# Mutating a minibinder against YjhB, round by round

The target is ADP-ribose pyrophosphatase YjhB (NUDIX family), from Alphaproteobacteria.

Target sequence: MAGFADSHLGRLRAVVGSRMLLVPGARLVIEDPATGRILLQERSDFALWGLPGGSAEEGEGLEQVAIREALEETGLAVADLEPFGFGCDPAYETITFPNGDRCQFFVMMFRTRSFTEVPVLDSQGESLRLDWFAPDDLPAMLPNMARSVEAYRRFLATGAFQMI

Starting binder, our first template: RRRRRSLIIAAMIAILAAMQEEFVRAYKRLKKALEGGDDGDEAVEHFYREFVRLNRRLIQNEQELIEANEQQ

Every structure here is a computer model, and every verdict on binding is a prediction drawn from the modeled interface, with nothing measured.

## Round 1: F51->R + E70->M

On the binder's second helix, F51 nestles among the target's P24, L62, F86 and F106, while E70 forms a salt bridge with the target's R11. True or false: F51->R + E70->M would boost predicted affinity?

False; predicted affinity drops sharply, and the binder has no reliable placement. Pushing a charge into a greasy patch and removing a salt bridge could both hurt, and this round cannot separate them.

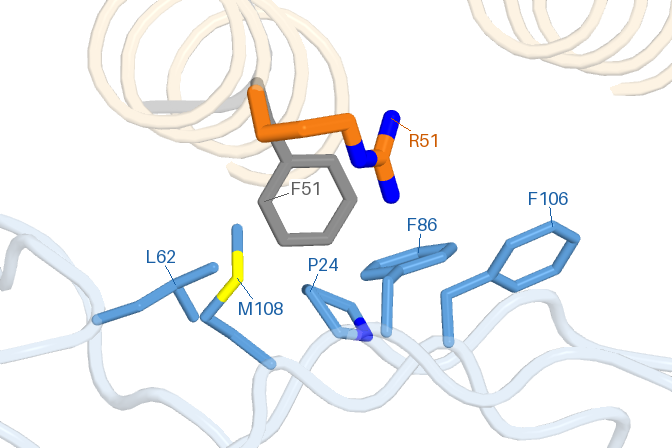
F51->R beside the target's P24, L62, F86, F106 and M108, with the old side chain in gray, the new one in orange and target residues in blue. Only one of the repeated predictions is pictured each time, with dashes for its possible hydrogen bonds; the text goes by what most predictions agree on, which may be fewer bonds.

## Round 2: E62->W + E70->M

The binder's E62, also on helix 2, hydrogen-bonds to the target's H8 and leans on L12; E70 pairs with the target's R11. What happens to modeled binding with E62->W + E70->M?

It gets much weaker, and no convincing complex emerges. Two polar links are removed at once, and tryptophan may be too bulky, so the blame could lie with either mutation.

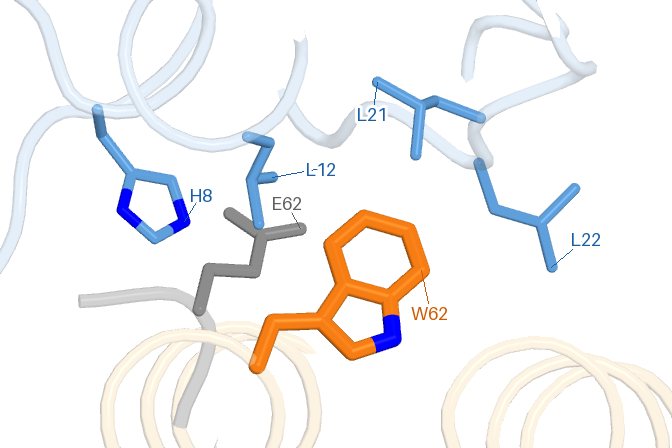
E62->W near the target's H8, L12, L21 and L22.

## Round 3: N69->Y

Near the end of helix 2, the binder's N69 rests against the target's V15. Relative to the template, would N69->Y be expected to raise or lower binding?

Lower it, most likely. Tyrosine still meets V15, but the target's H8 loses the binder's I66 and picks up I59. The large ring may nudge the helix without finding a new partner.

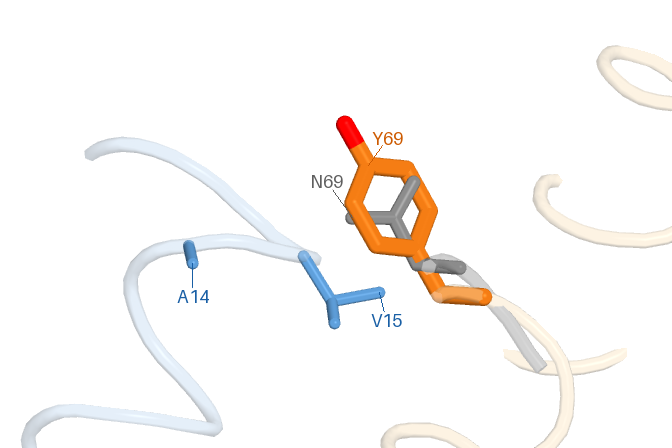
N69->Y next to the target's A14 and V15.

## Round 4: V52->S

The binder's V52, midway along helix 2, sits against the target's L62. In which direction does V52->S push predicted binding?

Upward. Serine only grazes L62, so the contacts don't explain the gain, though a smaller side chain might let its neighbors settle better. V52->S joins the template.

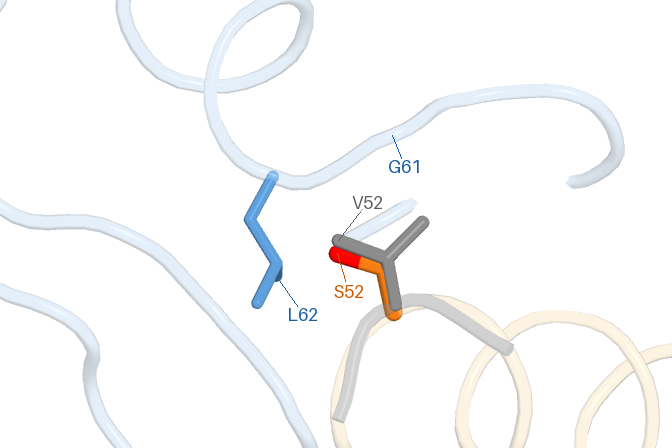
V52->S beside the target's G61 and L62.

## Round 5: I59->R

The binder's I59 reaches from helix 2 to A56 and E58 in a target loop. How would I59->R change the modeled interaction?

It likely wouldn't. Arginine hydrogen-bonds to the target's H8 and the backbone of A56, perhaps just repaying the lost packing and the cost of pinning a flexible side chain. The template keeps I59.

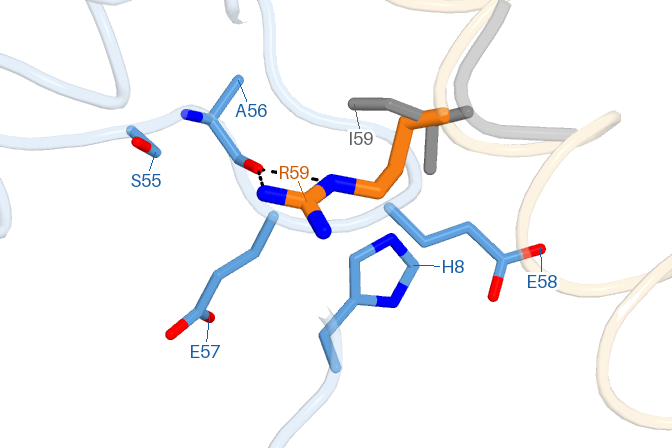
I59->R among the target's H8, S55, A56, E57 and E58.

## Round 6: L34->N

On helix 1, the binder's L34 touches the target's M163. For predicted binding, is L34->N an upgrade or a downgrade?

A steep downgrade, leaving the binder's position uncertain. Asparagine is a poor partner for methionine and a poor helix former, so it may disturb the binder's own fold as well as the contact.

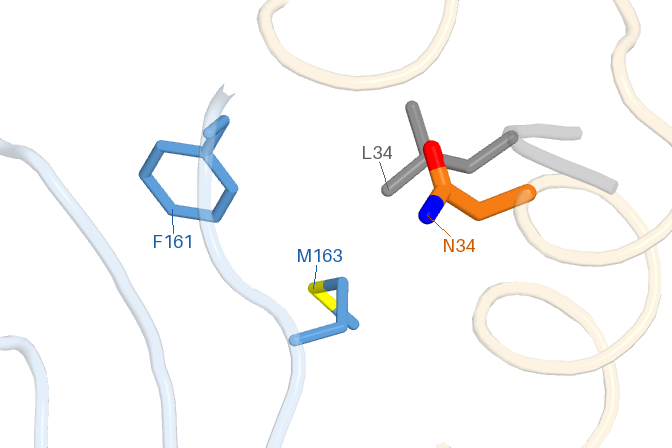
L34->N near the target's F161 and M163.

## Round 7: N69->K

Back to the binder's N69 and its contact with the target's V15. True or false: N69->K would boost affinity in the model?

False; predicted affinity stays level, and N69 remains. Lysine keeps the V15 contact. Its slender, flexible chain probably fits where tyrosine's rigid ring is awkward.

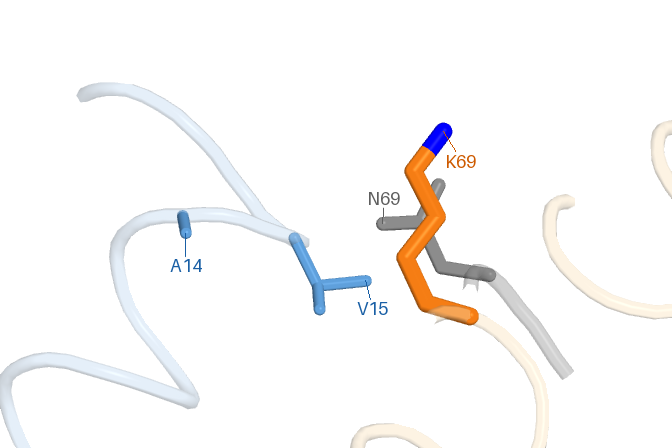
N69->K next to the target's A14 and V15.

## Round 8: E62->K

The binder's E62 has a hydrogen bond to the target's H8 and a contact with L12. What happens to predicted binding if we go with E62->K?

It gets far weaker, with no dependable docking arrangement. Lysine reverses the charge and, like tryptophan, cannot accept a hydrogen bond as glutamate does. This time the mutation stands alone, which suggests the carboxylate near H8 matters.

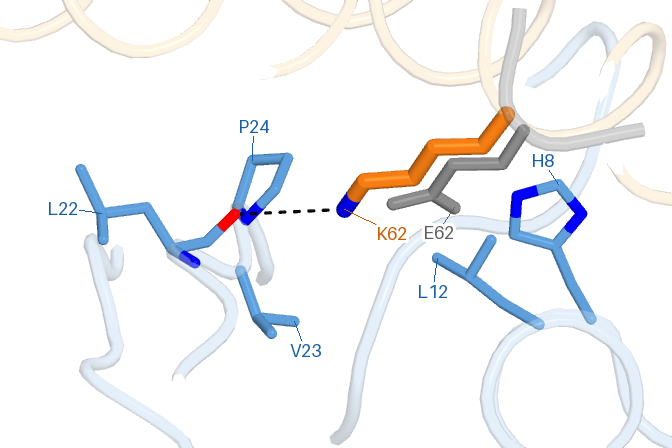
E62->K near the target's H8, L12, L22, V23 and P24.

## Round 9: I59->V

The binder's I59 lies along the target's A56 and E58. Would trimming it with I59->V be expected to raise or lower binding?

Neither; predicted binding is about the same, so I59 stays. Valine touches the target's E57 and E58. With arginine also tolerated, this loop seems undemanding about size and charge.

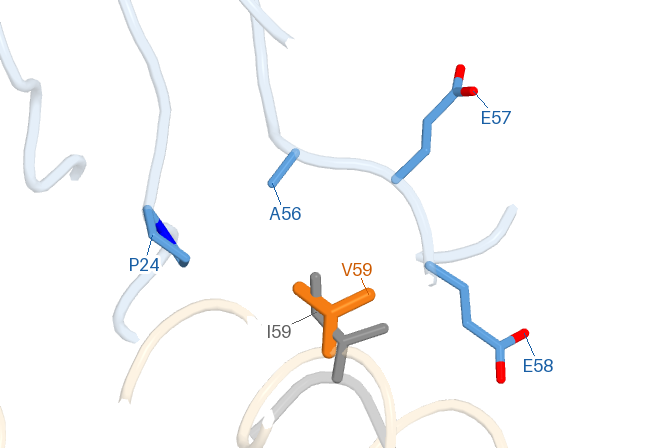
I59->V beside the target's P24, A56, E57 and E58.

## Round 10: F51->K

In the current template, the binder's F51 contacts the target's L62, F86 and F106. In which direction does F51->K push computed binding?

Steeply downward, and the model cannot place the binder with any confidence. The likely cost is twofold: a broad ring is lost, and a charge faces nonpolar surroundings. F51->R could therefore have been enough to explain round 1.

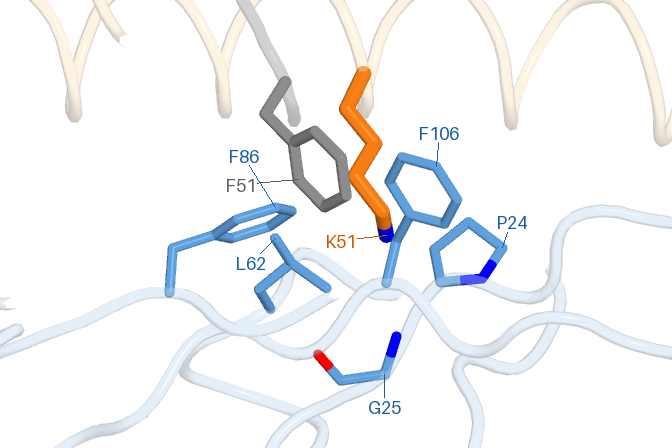
F51->K laid onto the template's pose, with the target's P24, G25, L62, F86 and F106.

## Round 11: I13->A

Early in helix 1, the binder's I13 leans on the target's V15. How would I13->A change the predicted interaction?

It would weaken it. Alanine merely brushes the target's R19. Elsewhere, the binder's Q20 gains a hydrogen bond to the target's Q104, and its F23 and L58 reach the target's L22, but its N55 loses a hydrogen bond to the target's E60 backbone. Alanine is probably too short to cover isoleucine's patch.

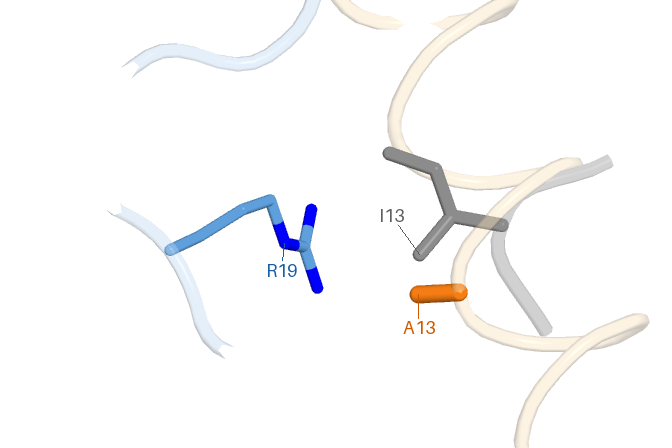
I13->A near the target's R19, with the old binder laid onto the new pose.

## Round 12: I13->T

Again the binder's I13, which meets the target's V15, is replaced. For modeled binding, is I13->T an upgrade or a downgrade?

A downgrade. Threonine hardly reaches the target's R19; the binder's I59 gains the target's H8, while its F23 leaves P24. Threonine branches like isoleucine but does not rescue the contact, so length and greasiness seem to count here.

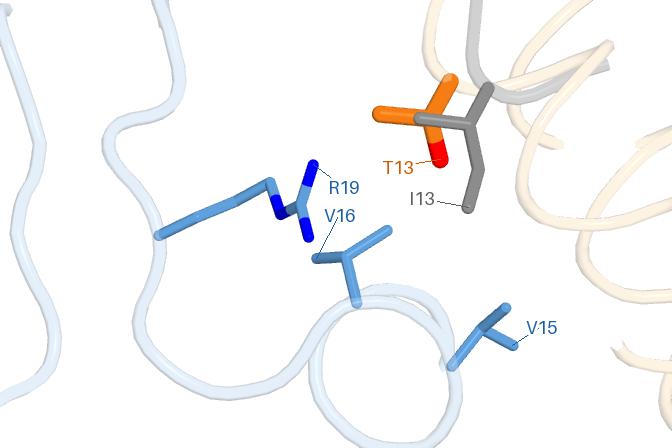
I13->T beside the target's V15, V16 and R19.

## Round 13: F47->I

The binder's F47, on helix 2, covers F86 and M108 on the target's strands. True or false: F47->I would boost predicted affinity?

False; predicted affinity goes down. Isoleucine makes no lasting contact with the target. The binder's F51 also loses the target's L62 and F106, and its F23 loses P24, though its K31 picks up M163. Being hydrophobic is apparently not enough: the ring's reach may seat the neighbors too.

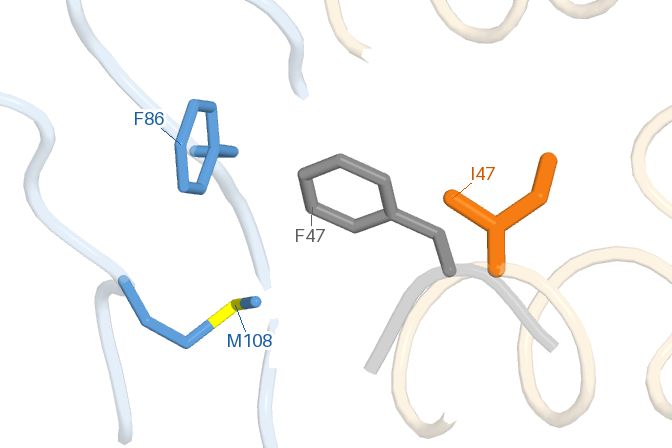
F47->I facing the target's F86 and M108.

## Round 14: L30->M

On helix 1, the binder's L30 touches the target's F161 and M163. What happens to modeled binding with L30->M?

Nothing really; predicted binding is roughly unchanged, and L30 stays. Methionine has no consistent target partner. The binder's Q20 gains a hydrogen bond to the target's M20 backbone and its I59 takes over the target's P24 from F23, while its N55 loses the bond to the target's E60. These shifts may cancel out.

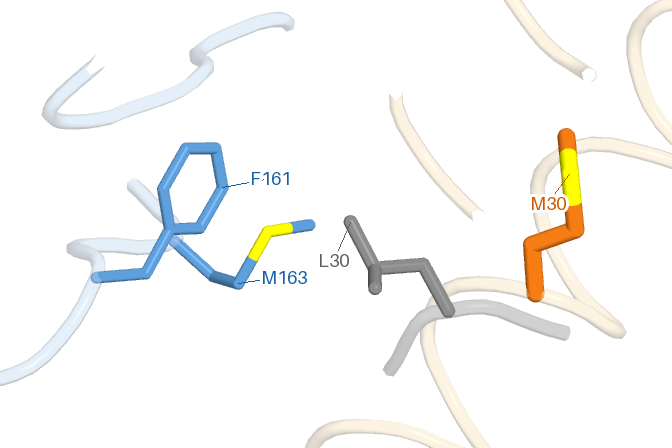
L30->M near the target's F161 and M163.

## Round 15: N55->H

The binder's N55, on helix 2, contacts the target's P24 and hydrogen-bonds to the backbone of E60. Relative to the template, would N55->H be expected to raise or lower binding?

Neither, most likely. Histidine keeps both interactions and adds the target's L62. It appears to do asparagine's job with no net benefit, and it is not carried forward.

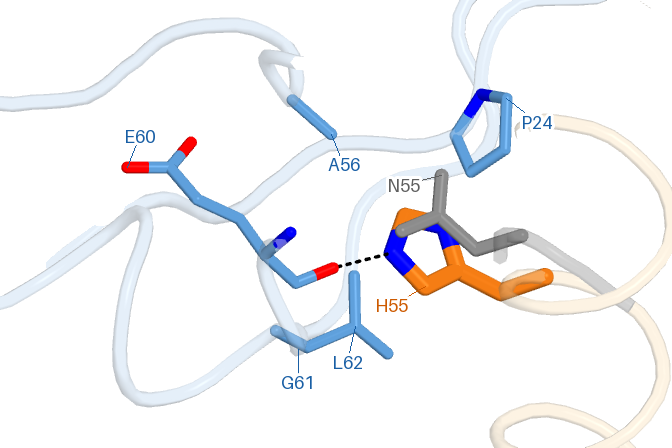
N55->H among the target's P24, A56, E60, G61 and L62.

## Round 16: F51->N

The binder's F51 sits against the target's L62, F86 and F106. In which direction does the uncharged swap F51->N push predicted binding?

Far downward, with no trustworthy bound model. Since a neutral polar residue fares as badly as the charged ones, the common problem is probably the loss of a large hydrophobic side chain.

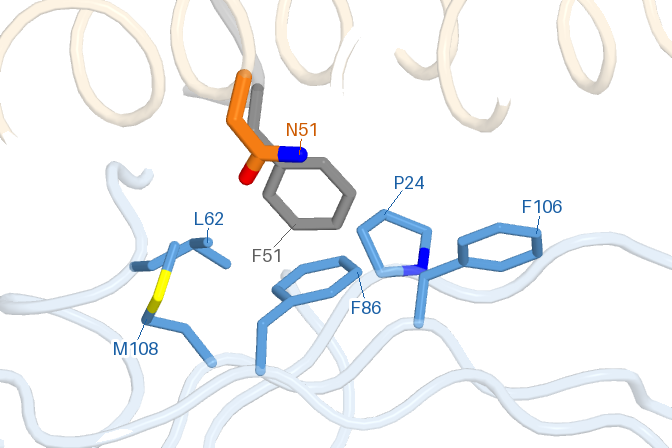
F51->N facing the target's P24, L62, F86, F106 and M108.

## Round 17: F23->L

The binder's F23 extends from helix 1 to the target's P24 and F106. How would F23->L change the modeled interaction?

It would strengthen it. Leucine only skims the target's L22, P24 and F106, while the binder's I59 gains the target's E57. The contacts give no clear reason, but a smaller residue may relieve crowding. F23->L enters the template.

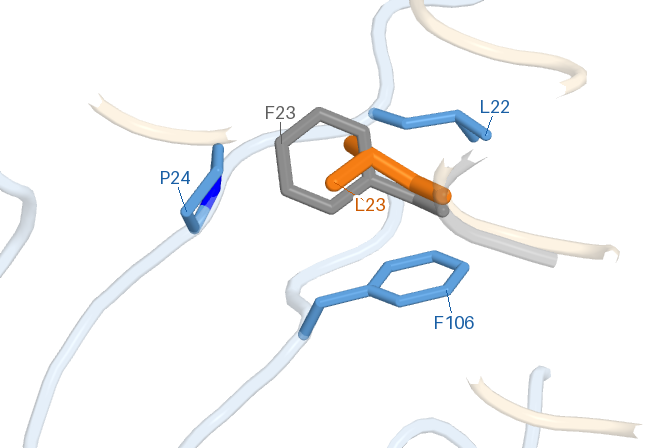
F23->L beside the target's L22, P24 and F106.

## Round 18: A17->D + N55->T

The binder's A17, on helix 1, is only just within reach of the target's R19. Its N55 touches the target's P24 and bonds to the E60 backbone. For predicted binding, is A17->D + N55->T an upgrade or a downgrade?

An upgrade, and both mutations are kept. Aspartate lies against R19 and forms a salt bridge with it. Threonine retains P24 but gives up the hydrogen bond, and the binder's I59 loses the target's A56. The charge pair is a tempting explanation, but neither mutation is tested alone, so the credit belongs to the two together.

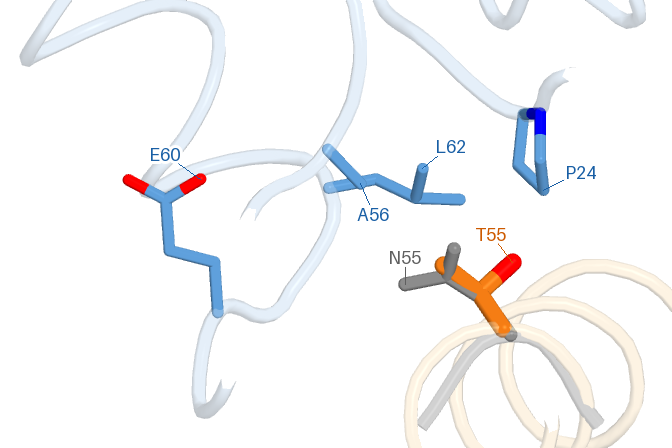
N55->T near the target's P24, A56, E60 and L62.

## What this target wants from a binder

The best design overall carries A17->D + F23->L + V52->S + N55->T. It is predicted to bind far better than the starting binder, with a confidently modeled interface.

Final sequence: RRRRRSLIIAAMIAILDAMQEELVRAYKRLKKALEGGDDGDEAVEHFYREFSRLTRRLIQNEQELIEANEQQ

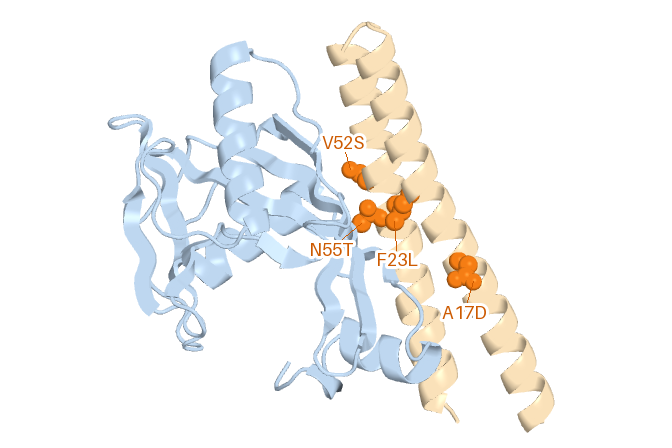
The whole final complex, with the target in pale blue, the binder in pale orange and the side chains that differ from the start as orange spheres.

The predictions favor a hydrophobic center, with the binder's aromatic F47 and F51 covering the target's P24, L62, F86, F106 and M108. The binder's V24, Y27 and Y48 flank them, though these are never varied. Toward the edges, the models prefer sizable aliphatic residues: the binder's I13 by the target's V16 and R19, and its L34 by M163.

Around that center, the predictions favor acidic side chains, above all the binder's E62 facing the target's H8. Its D17 and E70 pair with the target's R19 and R11, although neither salt bridge is tested in isolation. Smaller residues do well at binder positions 23 and 52, so more contact is not always better. Positions 30, 55 and 59 tolerate the swaps tried.

The models argue against polar or charged residues at binder position 51, isoleucine at 47, asparagine at 34, shorter side chains at 13, a reversed charge at 62 and a bulky tyrosine at 69.